A nanobody against the helical surface of archaeal GimC subunit beta

The surface that this nanobody covered on archaeal GimC subunit beta was mostly one side of a long helix. It ran from a cluster of acidic side chains, through a hydrophobic stretch of leucine and methionine, to a polar end, with a small contribution from a helix near the target's N terminus. All structures and binding outcomes described here came from computation, and none was measured.

The target sequence was: MEENNLEKLTLDYQKVEEQLQALSMQREQFTAQKDELSHAKEQIEGSSGKIYSSVGGAIVEATKEAALEDINEKSELTDMRLTMLKKQIDELKKREQELREKVMSMVNGQKGK

The starting nanobody, numbered sequentially along its chain and not by an antibody scheme, was: QVQLQESGGGLVQAGGSLRLSCTASGRTDGINAMGWFRQAPGKDREFVAAISWAGGTTDNAGSVKGRFTISRDNAKNTVYLQMNSLKPEDTAVYYCAALAQEGSTSPHTSNYWGQGTQVTVSS

In silico complex, binder last:
């Protein structure tokens, strides 16, 4: 009875850890994407030559203004993803700590008896 | 600060279509983007699609690309998700999200969420 509950809590804890690892990898991916957009913005702002952008897989000439607007819009979408990931990771970290405390409480309660 | 209300969910047969709507109210002048996430039973909430508010640039998850189309009506503060060729795997609670400024002068943004609408795709 108590061992089955401890086993279930331990499995839940492992599941939360796996979820945190997966979400952290996604956060790294979108952080890198945001960094790439910031770098592209700097290169465009410093450019005096022709600007080319990717549209549906094709490369086309663009004005500085259009290229910067495209970067800003993509950055907003990336921010939406990162903000959601931060919330999910924070919630799972709280769940992880709650599960850790429950497992430790059950282990300590068994030993004190 | 931003309140979101979804509608349009329901039960549909595989291969069918649904159109979800989400209307924003409250402090809507600071909305940067709106979109849809979904959560199937026993799974994490996952990204579906988003649209930048000013320019209308879209982003879709690979699993729904070509089947789902996100669009917006800025005048009504409403975002839409047209879902075609629905599969049982699309069964989930669909949540509207908005990325919006926290205050009129704040540089910080937050995601705001609706209560969700159920979409069930039967085989």
């Amino acid at each position: 009875m108590e061992e089955n509950n401890l086993e279930k809590l331990t499995l839940d804890y492992q599941k939360v850890e796996e979820q945190l690892q997966a979400l952290s990898m996604q956060r790294e991916q979108f952080t890198a994407q945001k960094d790439e957009l910031s770098h592209a913005k700097e290169q465009i702002e410093g450019s005096s030559g022709k600007i080319y952008s990717s549209v549906g897989g094709a490369i086309v000439e663009a004005t500085k203004e259009a290229a910067l607007e495209d970067i800003n819009e993509k950055s907003e979408l990336t921010d939406m993803r990162l903000t959601m990931l931060k919330k999910q990771i924070d919630e799972l970290k709280k769940r992880e700590q709650e599960l850790r405390e429950k497992v430790m409480s059950m282990v300590n309660g068994q030993k004190g008896k | 600060q931003v309140q979101l209300q979804e509608s349009g969910g329901g039960l549909v047969q595989a291969g069918g279509s649904l159109r979800l709507s989400c209307t924003a109210s409250g402090r809507t002048d600071g909305i940067n983007a709106m979109g849809w996430f979904r959560q199937a039973p026993g799974k994490d909430r996952e990204f579906v699609a988003a649209i930048s508010w000013a320019g209308g640039t879209t982003d879709n998850a690979g699993s729904v690309k070509g089947r789902f189309t996100i669009s917006r009506d800025n005048a009504k503060n409403t975002v839409y998700l047209q879902m075609n060729s629905l599969k049982p795997e699309d069964t989930a609670v669909y949540y509207c999200a908005a990325l919006a400024q926290e205050g009129s002068t704040s540089p910080h943004t937050s995601n705001y969420w609706g209560q969700g609408t159920q979409v069930t795709v039967s085989s």

In the starting model, the binder's CDR2 residues Ser52, Gly55 and Thr57 gathered around target Glu73, while Asn32 in CDR1 rested against target Glu76. Leu99 and Asn111 in CDR3 covered target Asp79, Met80 and Thr83. From the framework, Phe37, Arg45 and Trp113 surrounded target Met84, Phe47 and Asp59 met target Arg81, and Asp44 reached target Gln19. This design was the first baseline, meaning the best design so far, from which each variant was made and against which it was judged.

Gly55Pro in CDR2 gave a poorer predicted binder. The glycine backbone had formed a hydrogen bond to target Glu73, and the variant could not be placed reliably on the target. Proline lacks an amide hydrogen and restricts the backbone, so it may have disrupted both the bond and the turn.

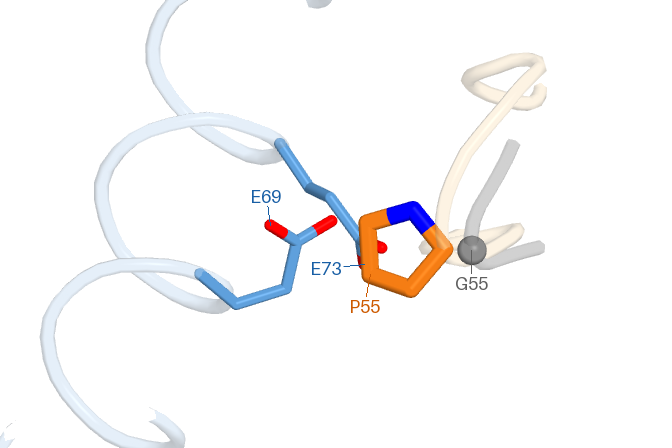
Gly55Pro is overlaid on the baseline pose near target Glu69 and Glu73, with the old residue in gray, the new in orange and the target's in blue. Here and below, any dashes link polar atoms that lie close in one sampled model; the text follows the consensus of the predictions, so the two can differ.

Ser110Phe in CDR3 lowered predicted affinity sharply. The serine had only grazed target Thr83, and with phenylalanine no dependable binding arrangement emerged. So light a contact explained little, though the ring may have been too bulky for the loop's conformation.

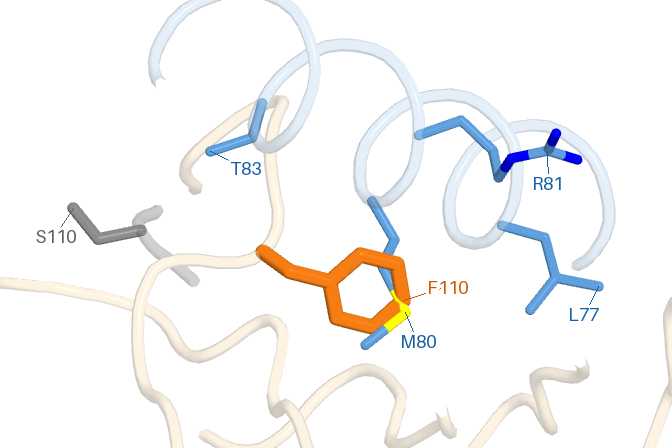
Ser110Phe is superimposed on the baseline pose beside target Leu77, Met80, Arg81 and Thr83.

Ala50Arg/Thr57Ser/Asn111Asp underperformed badly in silico. In the baseline, binder Ala50 had lain close to target Leu77 and Met80, Thr57 had hydrogen-bonded to Glu73 and leaned on Leu77, and Asn111 had bonded to the Met80 backbone. The variant's position on the target was uncertain. Two new charges near a hydrophobic patch and a lost methyl group were all plausible causes, but their effects could not be separated.

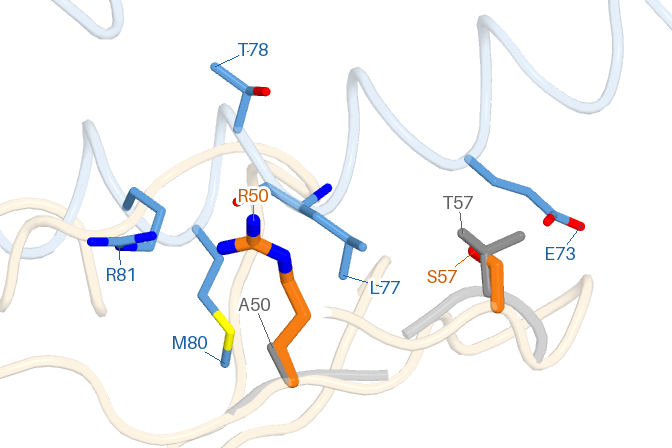
Thr57Ser and Ala50Arg are laid onto the baseline pose near target Glu73, Leu77, Met80 and Arg81.

Thr57Asp was predicted to be harmful. Threonine had offered a hydroxyl to target Glu73 and a nonpolar surface to Leu77, whereas the aspartate variant yielded no trustworthy complex. A carboxylate probably suited neither neighbor, repelling the glutamate and covering the leucine poorly.

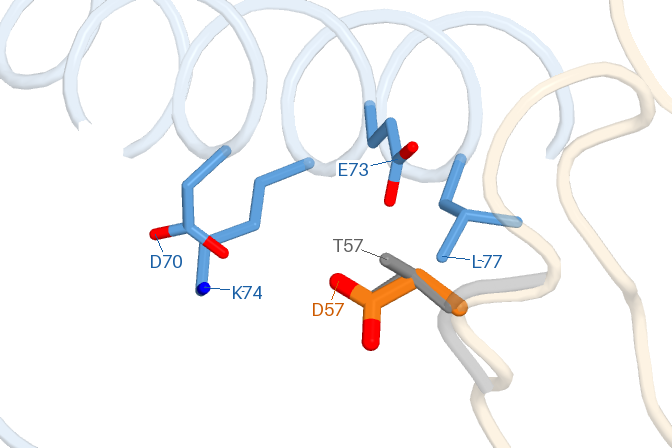
Thr57Asp is shown with target Asp70, Glu73, Lys74 and Leu77.

With Asn32Lys in CDR1, the modelled interaction grew stronger, and this variant became the baseline. Both the old and new side chains rested against target Glu76. No salt bridge appeared, so the contacts did not account for the gain, although a positive charge could have complemented this acidic region from a distance.

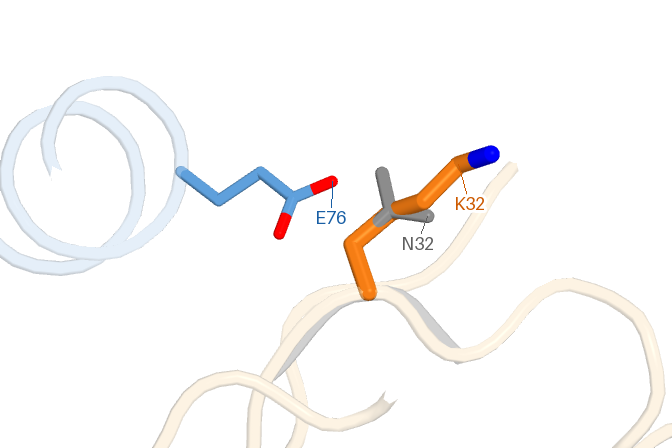
Asn32Lys is shown beside target Glu76.

Leu99Ile in CDR3 made a much poorer predicted binder. Leucine had contacted target Met80 in this baseline, and isoleucine touched Asp79 and Thr83 as well. However, binder Arg45 lost its contact with target Met84, and Asn111 lost its hydrogen bond to the Met80 backbone. Branching closer to the backbone may have shifted the loop, gaining local contacts at the expense of the overall fit.

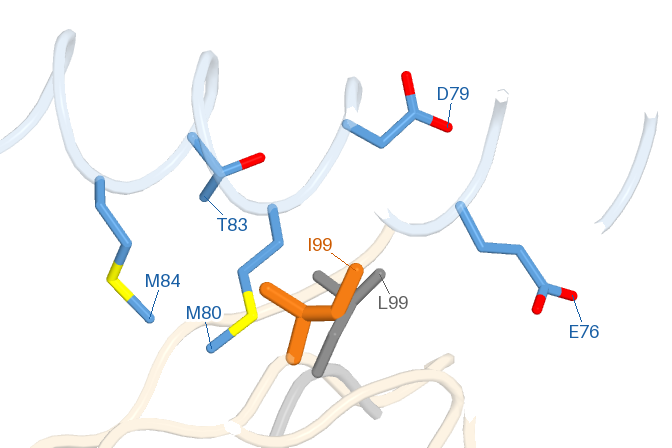
Leu99Ile is shown among target Glu76, Asp79, Met80, Thr83 and Met84.

Predicted affinity fell with Ala97Gly, at the base of CDR3. Alanine and glycine each made only marginal contact with target Met80, leaving the cause unclear. Removing the methyl group might have left a small cavity or loosened the backbone.

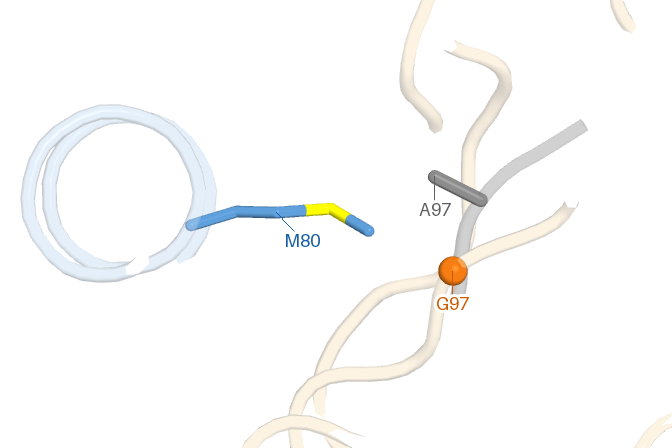
Ala97Gly is shown next to target Met80.

Gly35Ser in CDR1 weakened the modelled interaction greatly. Serine pressed against target Met80, which glycine had scarcely reached, and binder Asp44 gained a hydrogen bond to target Gln19. Meanwhile, binder Lys32 left Glu76, and both the Phe37 contact and the Asn111 hydrogen bond with Met80 disappeared. This suggested that the space above the glycine was needed to seat the methionine.

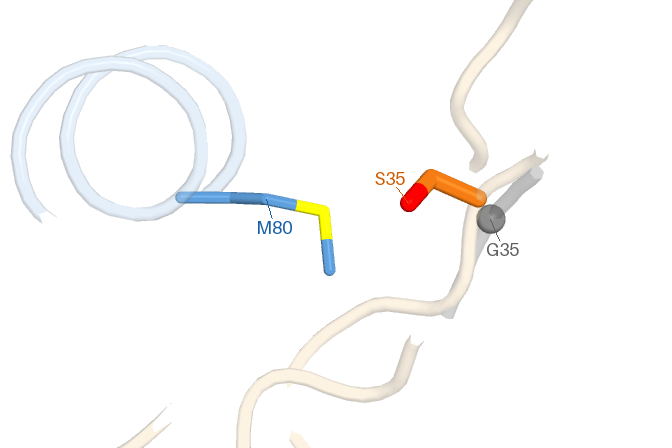
Gly35Ser is shown with target Met80.

Asn111Tyr in CDR3 was predicted to be very harmful. Tyrosine spread across target Thr83, Met84 and Lys87, but the asparagine's hydrogen bond to the Met80 backbone was gone, as was the contact between binder Phe37 and Met80. The large ring may have held the helix away from the framework.

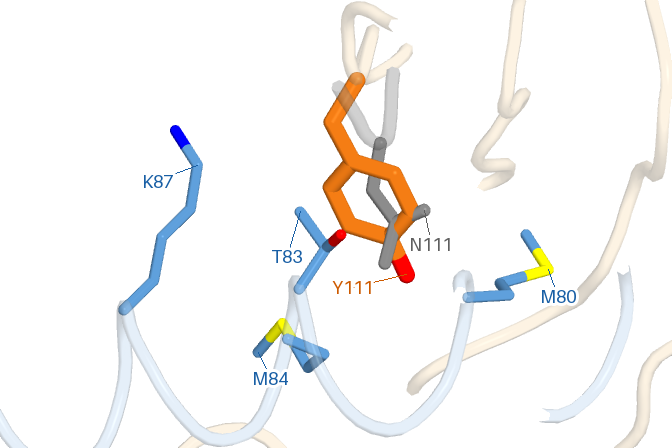
Asn111Tyr is shown against target Met80, Thr83, Met84 and Lys87.

Lys32Gln underperformed the baseline in silico. Glutamine still lay against target Glu76, although binder Phe37 lost touch with Met80. Like the original asparagine, glutamine is neutral, which fitted the idea that lysine's charge had helped.

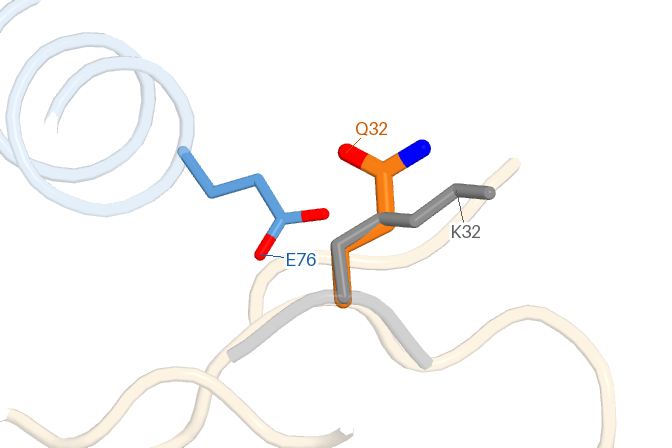
Lys32Gln is shown beside target Glu76.

Ala98Glu in CDR3 brought a large drop in predicted affinity. The alanine had sat at the fringe of target Met80, and the variant had no reliable docked position. A longer, charged side chain was probably hard to accommodate at the loop's base, so near the hydrophobic center of the site.

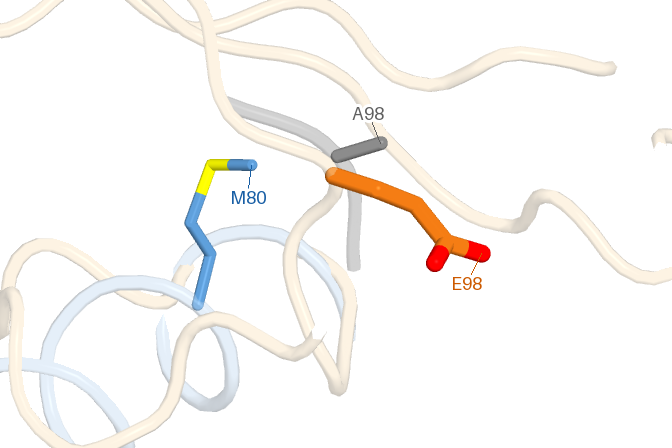
Ala98Glu is overlaid on the baseline pose near target Met80.

Lys32His was predicted to be harmless but offered no clear gain, so lysine stayed. Histidine kept the contact with target Glu76. Because histidine is usually mostly neutral, a full positive charge may not have been essential here, unless the acidic surroundings favored its protonation.

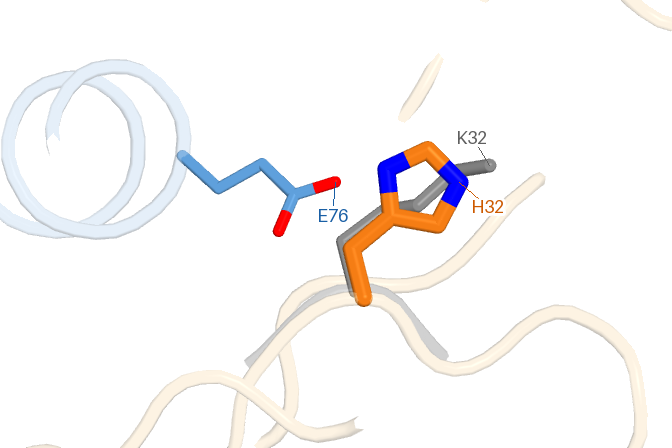
Lys32His is shown next to target Glu76.

Asn111Phe produced a poorer predicted binder. The ring lay against target Met80, Thr83 and Met84 but could not replace the hydrogen bond to the target backbone, and binder Phe37 again lost Met80. The penalty was smaller than with tyrosine, yet both results pointed to a position ill suited to aromatic bulk.

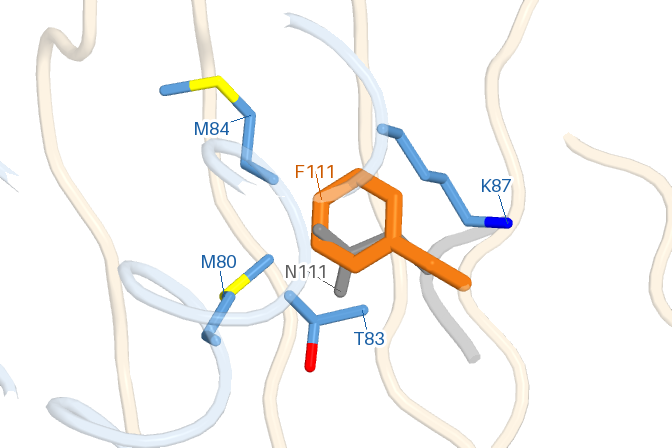
Asn111Phe is shown with target Met80, Thr83, Met84 and Lys87.

Gly56Arg in CDR2 raised predicted affinity and joined Lys32 in the baseline. Where glycine had hardly met target Glu73, arginine formed salt bridges with both Glu69 and Glu73. Binder Ser52 and the Thr57 backbone also gained hydrogen bonds to Glu73, while the one from Gly55 was lost. A long, positive side chain appeared well matched to two glutamates one helical turn apart.

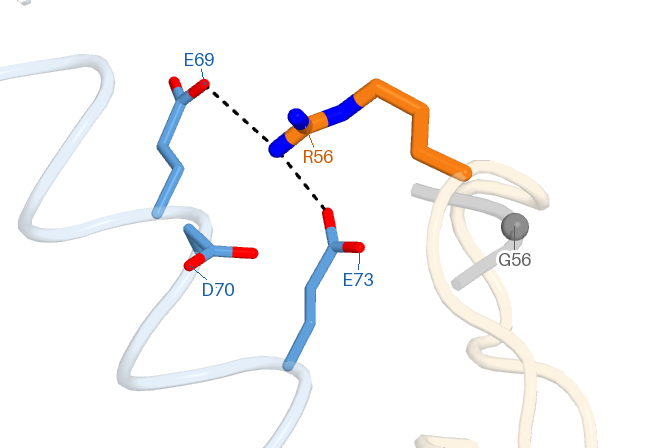
Gly56Arg is shown with target Glu69, Asp70 and Glu73.

Ser52Thr/Ala54Ser/Glu102Arg left the modelled interaction about as strong as before and was not carried forward. Binder Thr52 kept the hydrogen bond to target Glu73 and added contact with Leu77, and Ser54 bonded to Glu73, which alanine had only brushed. Binder position 102 had no persistent target contact with either side chain. The extra contacts may have been worth little, or the mutations may have offset one another.

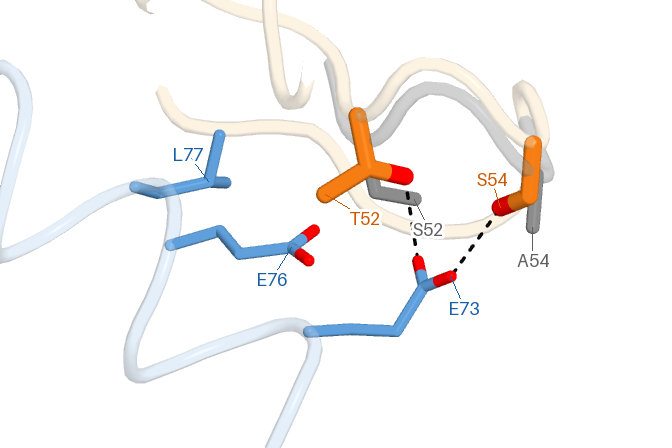
Ser52Thr and Ala54Ser are shown near target Glu73, Glu76 and Leu77.

Ala33Lys/Gly35His/Leu99Ile was a far poorer predicted binder. The small binder residues Ala33 and Gly35 had bordered target Met80, and Leu99 had rested on Glu76 and Met80. No convincing complex was obtained for the variant. Crowding around the methionine was a reasonable explanation, but Leu99Ile had already done badly alone, so the share of the CDR1 mutations was unknown.

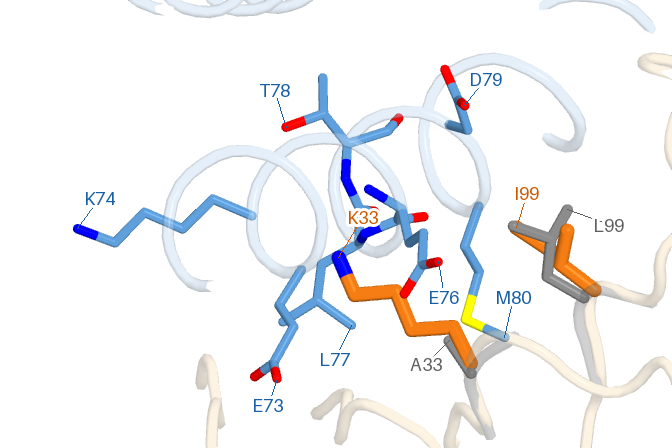
Leu99Ile and Ala33Lys are superimposed on the baseline pose near target Glu73, Glu76, Leu77, Asp79 and Met80.

Ser52Thr/Arg56Gly/Asn111Gly outperformed the baseline in silico and replaced it. Binder Thr52 kept the hydrogen bond to target Glu73 and reached Leu77. Restoring Gly56 removed both salt bridges, and the Gly55 backbone bond to Glu73 returned. Gly111 gave up the asparagine's contacts and hydrogen-bonded through its backbone to target Lys87. Elsewhere, binder Ala33 settled against Met80 and Asp44 against Gln19, while Lys32, Phe37 and Arg45 lost their contacts with Glu76, Met80 and Met84, respectively. The binder seemed to have reseated slightly on the helix, and no single mutation could be credited.

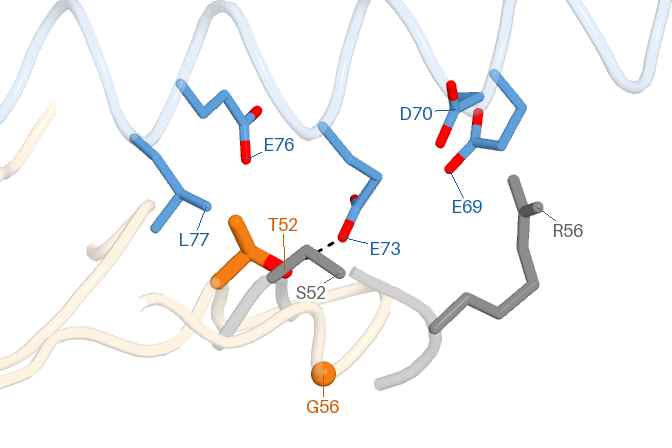
Ser52Thr and Arg56Gly are shown with target Glu69, Asp70, Glu73, Glu76 and Leu77.

That variant was the best design overall and a far better predicted binder than the start, with a confidently modelled interface. Its net mutations were Asn32Lys/Ser52Thr/Asn111Gly, and its sequence was: QVQLQESGGGLVQAGGSLRLSCTASGRTDGIKAMGWFRQAPGKDREFVAAITWAGGTTDNAGSVKGRFTISRDNAKNTVYLQMNSLKPEDTAVYYCAALAQEGSTSPHTSGYWGQGTQVTVSS

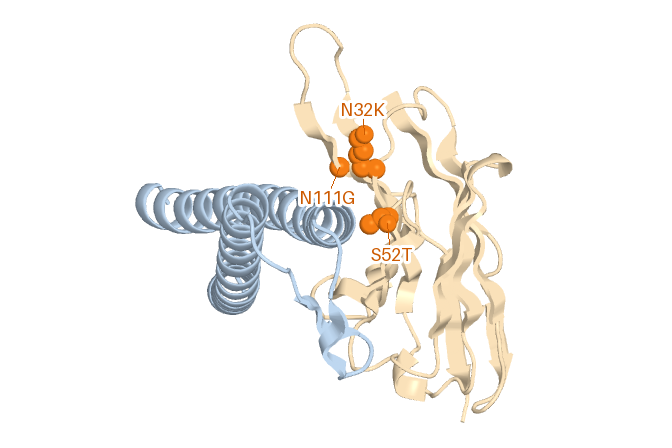
The final complex is shown with the target in pale blue, the binder in pale orange and the side chains that differ from the start as orange spheres.

Taken together, the predictions favored a binder that followed the changing chemistry of the helix. At the acidic end, they favored hydrogen bonds to target Glu73 from the Gly55 backbone and from threonines at binder positions 52 and 57, which also covered Leu77. Lysine or histidine was preferred to an amide at position 32. Arginine at 56 helped as a single mutation, although the best design did without it. Proline at 55 and aspartate at 57 were disfavored.

Around target Met80 and Met84, the predictions favored keeping binder Ala33, Gly35, Ala97 and Ala98 small, without trimming Ala97 further, while Leu99, Phe37 and Trp113 supplied hydrophobic cover. Phe47 lay against target Arg81, and hydrogen bonds secured the polar end, from binder Gly111 to Lys87, Arg45 to Gln88, Asp44 to Gln19 and Gly42 to Lys15. Position 111 did best with glycine or asparagine, each making a hydrogen bond. The changes to avoid were added bulk or charge beside Met80, isoleucine at 99, and aromatic rings at 110 or 111, several of which touched more of the target and still lowered predicted affinity.